Fitting a nanobody to a Stackebrandtia OB-fold protein

A tryptophan offers its broad ring from one strand of our target, a tRNA/helicase-type nucleic acid binding OB-fold protein from Stackebrandtia. The same site includes a tyrosine, an asparagine and several arginines. A script edited a 112-residue nanobody against this surface, and each candidate was compared with the current lead. All structures here were modeled, and all binding outcomes were predicted from them rather than measured.

Target: MPEHNRRRWAEILRRLTASEEDLYADQVRAESAKSGCRSCDSLERGVVAKVSGRITTVTFTPVATMPVLEAELYDGTSTVVLAWLGRRRIVGIEPGRRLIAAGRVAIRDEDRRVIYNPWYEIADTGG

Starting nanobody: EVQLVESGGGLVQAGGSLRLSCVASGIDLSNEHMAWYRQPPGNERDWVATIFEDLTNYADSVKGRFTVSRDNAKNTLYLQMNSLEPEDTATYYCWDDDREIWGQGTLVTVSS

A model of the two together, with the target as the first chain:
């Protein structure tokens, strides 16, 4: 195949994939827009904020005296890590669930937004 | 210089009630993200309740029986514990999430 055709196909696939990502981000942003909530991309060190979004990943890190459960929350703009100290599992905290969380924002590893031991409420999805 | 001091623990019969206090010095609790933890004898320290502004969360094992609150005028966090069970026996600690400091703990023993 000519190199021009191969590049054209790669370009088409890239555009299709980007469009789907943009649509998903728009959908999540619309679902996450709530009165009193800050967008994840606006969170700065030390800010007290309420955020709304969907859980994308959940990880558990065993630590000698206090386990840590982490969830990444995506709101269509960016992510924030929710870290619960002393918890192994929280019923309802699983990928795909909608969540409202609140707390003070910390910065981990120079660029990761984290809220430790956030207050949270599991939100039902309309669909 | 910043200190959290718990009090109000003691021996109580099952079905009884206690109110724990956590008095802060060197900080103003009114805007702090606070929690109660407990450590049963020989076990890990377990989360009990969180308070952030007026929002609260509780562990399933204490929901409906325990209530966290604060009195800003007294700079004090409270844990009201009702319908106590022997499995609630633990040292209870107050924790400030924002400053990452623990109190020294207060022992609660629930007898049958």
């Amino acid at each position: 195949m000519p190199e021009h055709n191969r590049r054209r196909w790669a370009e088409i696939l890239r555009r299709l994939t980007a469009s789907e990502e943009d649509l998903y981000a728009d959908q999540v942003r619309a679902e996450s827009a709530k009165s009193g909530c800050r967008s994840c991309d606006s969170l700065e060190r030390g800010v007290v904020a309420k955020v709304s979004g969907r859980i994308t990943t959940v990880t558990f890190t065993p630590v000698a005296t206090m386990p840590v459960l982490e969830a990444e929350l995506y709101d269509g703009t960016s992510t924030v890590v929710l870290a619960w100290l002393g918890r192994r599992r929280i019923v309802g905290i699983e990928p795909g669930r909608r969540l409202i969380a609140a707390g003070r924002v910390a910065i981990r590893d120079e660029d990761r937004r984290v809220i430790y031991n956030p207050w949270y409420e599991i939100a039902d999805t309309g669909g | 210089e910043v200190q959290l001091v718990e009090s109000g623990g003691g021996l109580v019969q099952a079905g009884g009630s206690l109110r724990l206090s956590c008095v802060a010095s060197g900080i103003d609790l009114s805007n702090e993200h606070m929690a109660w933890y407990r450590q049963p004898p020989g076990n890990e320290r377990d989360w009990v309740a969180t308070i952030f502004e007026d929002l609260t969360n509780y562990a399933d094992s204490v929901k409906g029986r325990f209530t966290v609150s604060r009195d800003n005028a007294k700079n004090t966090l409270y844990l009201q514990m009702n319908s106590l069970e022997p499995e609630d026996t633990a040292t209870y600690y107050c924790w400030d999430d924002d400053r990452e400091i623990w109190g020294q703990g207060t022992l609660v023993t629930v007898s049958s």

Numbering runs sequentially along each chain, without an antibody scheme. Initially, the binder's CDR2 loop lay against target Trp119, CDR1 met Asn117, and CDR3 reached Asn117 and Arg104. Framework residues touched target Met66, Leu85, Arg87 and Arg88.

The first candidate, D98E, seemed in the model to bind about as strongly as the starting design, which stayed the lead. The longer CDR3 acid kept the salt bridge to target Arg104, so either length appeared to serve.

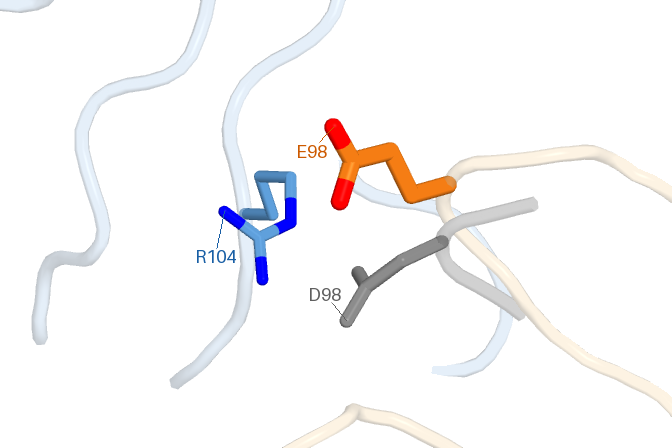
D98E beside target Arg104, with the old side chain gray, the new one orange and target residues blue. These views use one predicted model apiece and draw its polar contacts as dashes; the description keeps to bonds found in a majority of the models.

For L55F, T56D and N57V together, the computed outcome was negative for binding. The original CDR2 residues had packed against target Trp119 and Tyr120 and made hydrogen bonds there. The candidate had no reliable placement, so its contacts could not explain the loss.

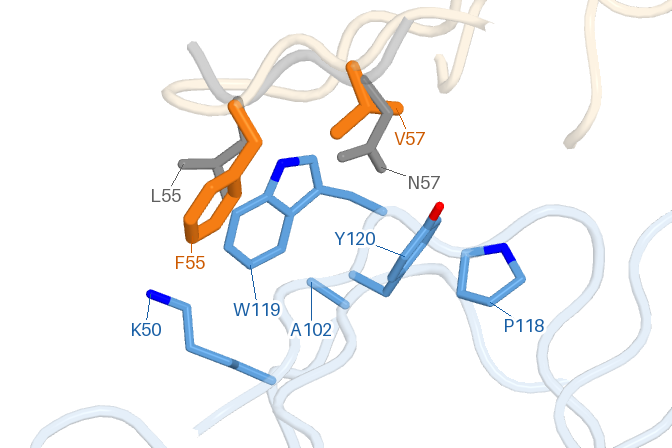
L55F and N57V laid onto the earlier pose, near target Trp119 and Tyr120.

Next came W95R, whose predicted binding was weaker than the current lead's. Binder Trp95 in CDR3 had only grazed target Leu85 and Asn117, yet with arginine the model found no convincing pose. The ring may have supported the binder's own structure.

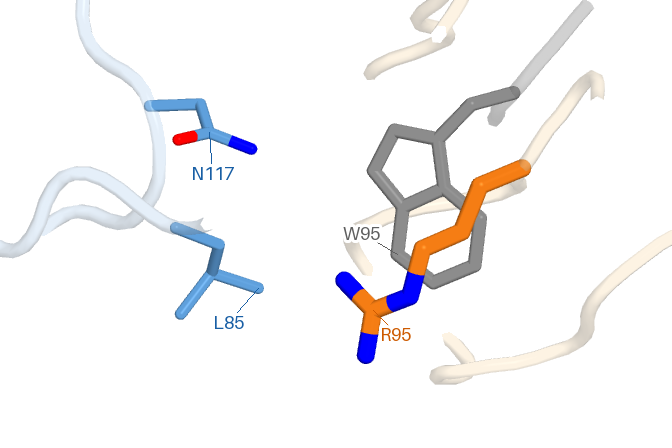
W95R near target Leu85 and Asn117.

The candidate with F52L and D98E appeared to bind more strongly in the prediction, and became the current lead. In CDR2, Leu52 kept phenylalanine's contacts with target Val48 and Ala102 but left Gly103. Binder Glu98 touched target Arg104 without the old salt bridge, while binder Asp97 moved from Asn117 toward that arginine. Since D98E alone had been neutral, the smaller hydrophobe at 52 probably helped, alone or in concert with it.

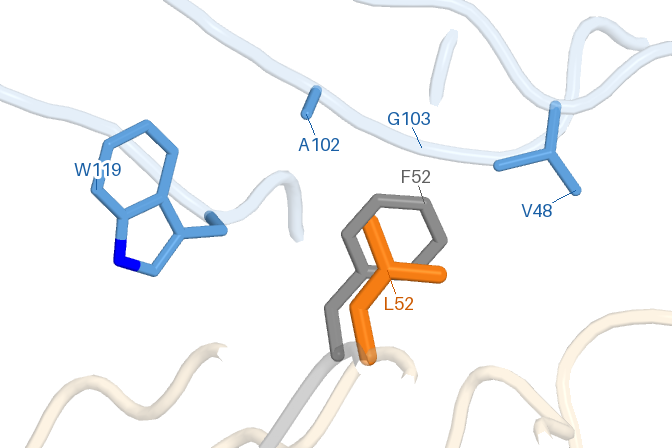
F52L among target Val48, Ala102, Gly103 and Trp119.

Pairing N57W with D97I came out negative for computed binding. Binder Trp57 traded asparagine's backbone bond at target Tyr120 for bonds at Asn117 and Pro118. Ile97 rested against target Tyr116 and Asn117, giving up the salt bridge to Arg104. The whole pose shifted too, making blame hard to assign.

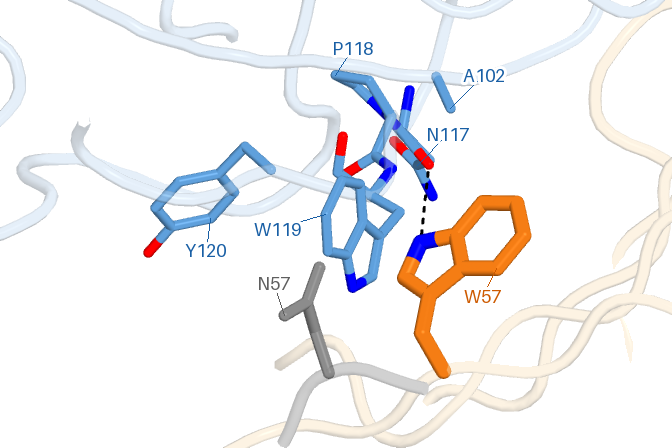
N57W beside target Asn117, Pro118, Trp119 and Tyr120.

With L29I and D97Q, predicted binding was weaker than that of the current lead. Binder position 29 made no lasting contact either way. Neutral Gln97 touched target Tyr116 instead of pairing with Arg104, a plausible cost even though binder Glu32 picked up a salt bridge to that arginine.

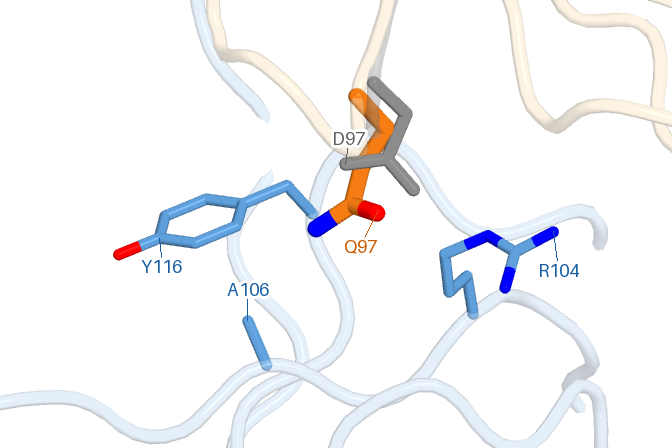
D97Q near target Arg104, Ala106 and Tyr116.

The E32S, N57D and D97Q candidate seemed to bind far less strongly in the model. Binder Ser32 merely brushed target Arg104, and Gln97 bonded to that arginine's backbone without pairing charges. Binder Asp57 lost asparagine's hold on target Trp119 and Tyr120, and neighboring Thr56 lost its backbone bond. Loosening two loops at once may explain the large drop.

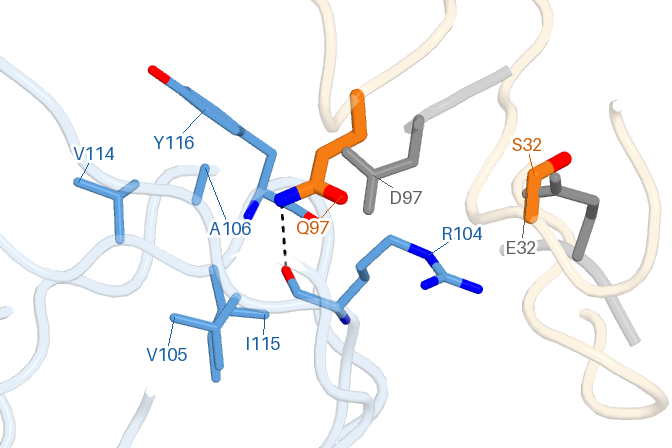
D97Q and E32S around target Arg104 and Tyr116.

For L55K with N57R, the computed effect on binding was strongly negative. The old residues had both rested on target Trp119, and no trustworthy pose emerged for the new ones. Two added positive charges might suit this arginine-rich site poorly.

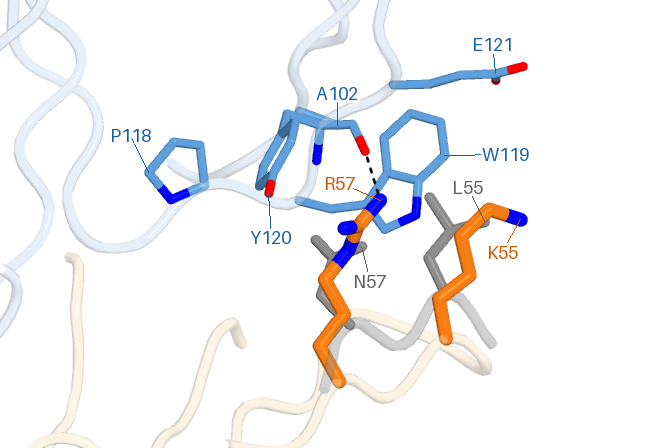
N57R and L55K near target Trp119, Tyr120 and Glu121.

L55R and E98L were assessed together, and predicted binding fell below the current lead's. Binder Arg55 still touched target Trp119 but sat near the like charge of Lys50. Leu98 stayed against target Arg104 with no acid to complement it. Either change could have worsened the electrostatic match.

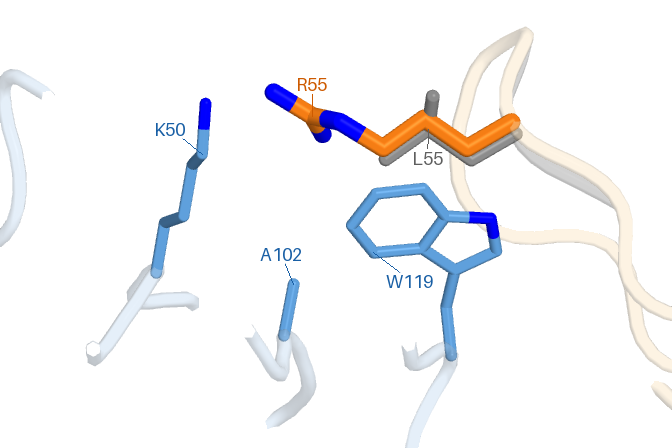
L55R beside target Lys50, Ala102 and Trp119.

The combination of E32S, H33Q and N57D looked stronger in modeled binding, and all three edits were carried forward. In CDR1, His33 had bonded to the backbone of target Asn117. Gln33, with its flexible donor-and-acceptor amide, reached the backbones of Arg104, Tyr116 and Asn117, while Ser32 only skimmed Arg104. Binder Asp57 let go of target Tyr120 but stayed on Trp119, now joined by binder Thr50 and Leu52. E32S and N57D had fared badly alongside D97Q, suggesting that gaining Gln33, keeping Asp97, or both made the difference.

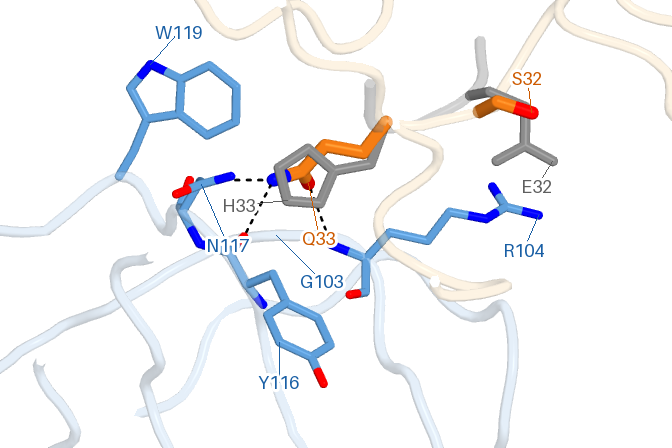
H33Q and E32S near target Arg104, Tyr116 and Asn117, with the old binder laid onto the new pose.

Computed against this new lead, D57L with D97G was strongly negative for binding. Binder Leu57 still lay on target Trp119, but Gly97 lost aspartate's contact with Tyr116 and its hydrogen bond to Asn117. Binder Gln33 also slipped off target Arg104. Glycine may have left CDR3 both less attached and more flexible.

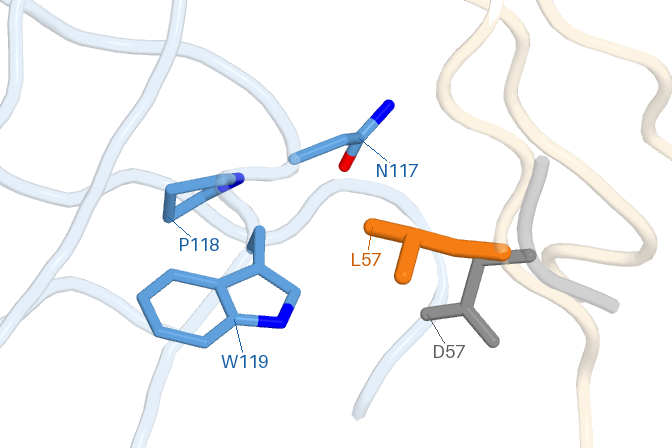
D57L beside target Asn117, Pro118 and Trp119.

Then came T50P, with predicted binding far weaker than the current lead's. Binder Thr50 had nestled against target Asn117 and Trp119, and the proline version could not be placed with confidence. Proline restricts the backbone and lacks an amide hydrogen, so it may have distorted the base of CDR2.

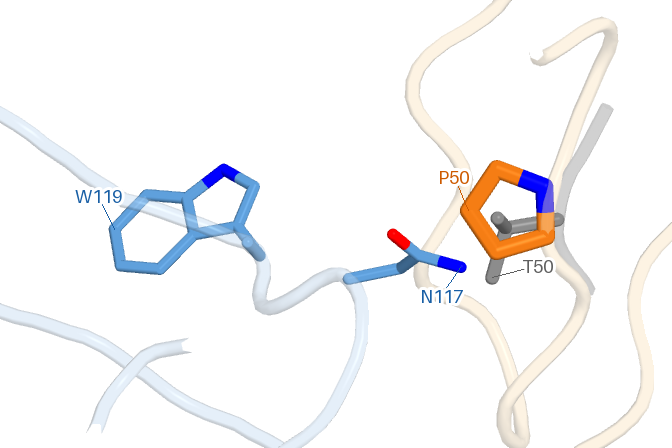
T50P near target Asn117 and Trp119.

The L55Y and E98L candidate appeared to bind much less strongly in the prediction. Binder Tyr55 kept the contact with target Trp119, but Thr50 and Leu52 lost theirs. Leu98 remained near target Arg45 and Arg104, without glutamate's charge or its bond to the Gly46 backbone. Disturbed packing and a poorer polar match could both have contributed.

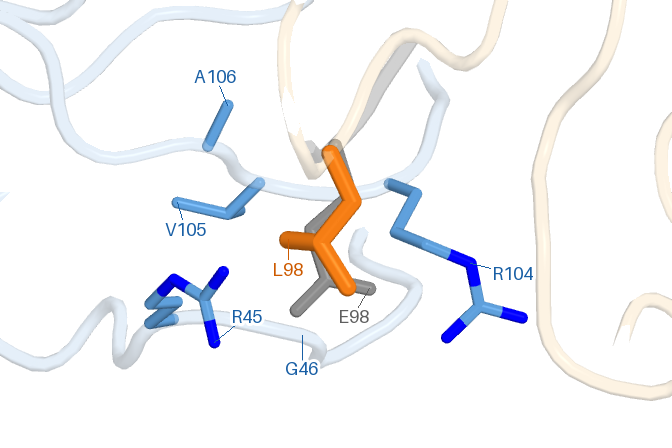
E98L among target Arg45, Gly46, Arg104 and Ala106.

For D54L plus D97L, the computed binding outcome was sharply negative. Binder position 54 had no stable contact before or after. Leu97 spread across target Leu85, Tyr116 and Asn117 but lost the hydrogen bond to Asn117, and binder Gln33 released target Arg104. Extra hydrophobic contact apparently did not compensate.

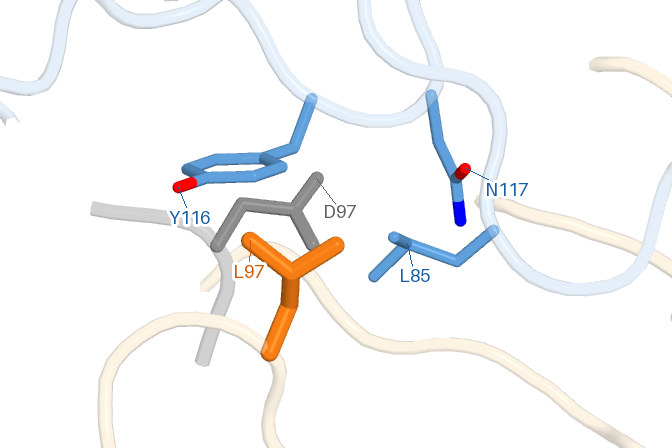
D97L beside target Leu85, Tyr116 and Asn117.

With L52I, D57N and W95F, predicted binding was far below that of the current lead. Binder Asn57 recovered its bond to the backbone of target Tyr120. However, Ile52 lost leucine's contact with target Trp119, and the smaller Phe95 kept Leu85 but no longer reached Tyr116. Thinner packing on those two target rings may have outweighed the restored bond.

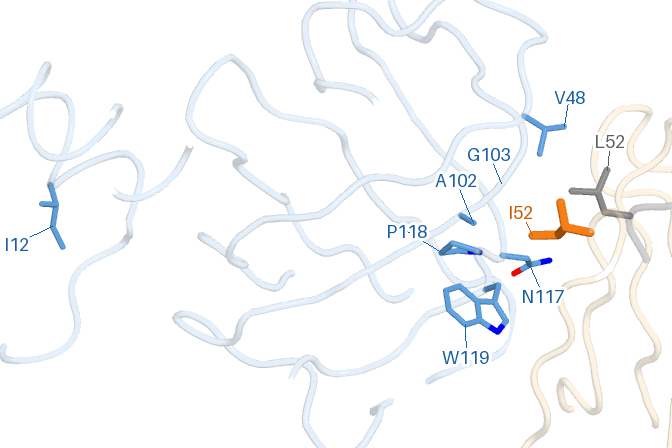
L52I near target Val48, Gly103 and Trp119.

The R99Y candidate seemed to bind more strongly in the model and became the current lead. Neither residue at this CDR3 position touched the target steadily. Elsewhere, binder Leu52 and Asp97 gained contact with target Arg104, while Gln33 exchanged its bonds to the Arg104 and Asn117 backbones for one to the Asn117 side chain. These shifts do not clearly explain the gain, though removing a positive charge or reshaping the loop might.

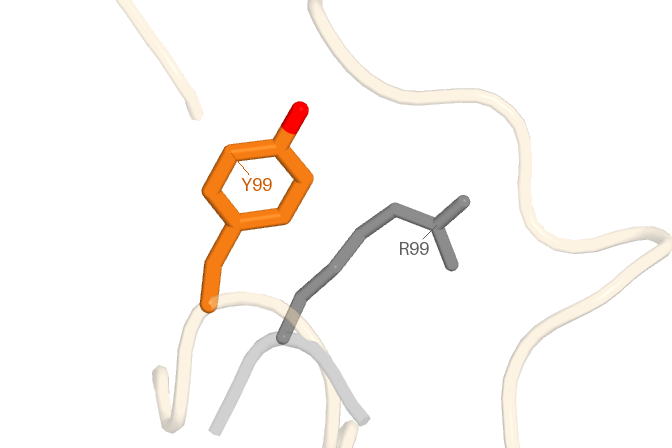
R99Y on the binder, with no target residue close enough to draw.

That candidate was the best overall, carrying E32S, H33Q, F52L, N57D, D98E and R99Y. Its predicted binding was far better than the starting design's, and its interface was modeled with confidence.

Final nanobody: EVQLVESGGGLVQAGGSLRLSCVASGIDLSNSQMAWYRQPPGNERDWVATILEDLTDYADSVKGRFTVSRDNAKNTLYLQMNSLEPEDTATYYCWDDEYEIWGQGTLVTVSS

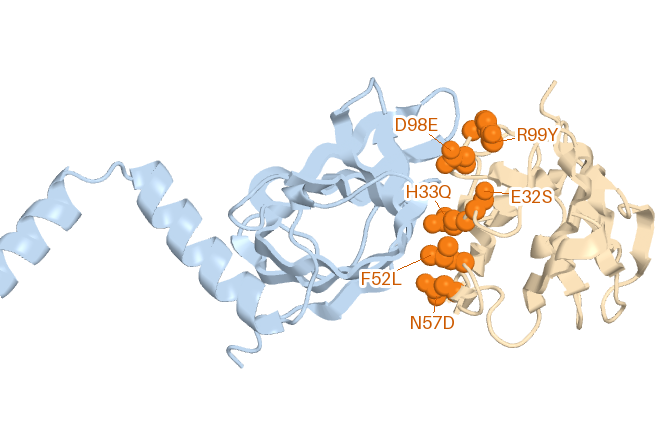
The whole final complex, with the target pale blue, the binder pale orange and side chains that differ from the start as orange spheres.

For this target, the predictions favor fitted hydrophobic packing alongside polar and acidic side chains. Binder Leu52 and Leu55 covered target Trp119 with Asp57 beside them, and the large ring of binder Trp95 spanned target Leu85 and Tyr116. A glutamine at binder position 33 supplied hydrogen bonds to target Tyr116 and Asn117. Acids at 97 and 98 paired with target Arg104, the latter also with Arg45. In the unedited framework, Glu44 paired with target Arg88, while the aromatics Tyr37, Trp47 and Trp102 met target Leu85, Arg87 and Met66, respectively.

The predictions also favor tyrosine over arginine at binder position 99, and disfavor proline at 50 and arginine at 95. With less certainty, because those edits came in groups, they argue against adding positive charge at 55 or 57 and against trading the acids at 97 and 98 for neutral side chains, even ones that touch more of the target.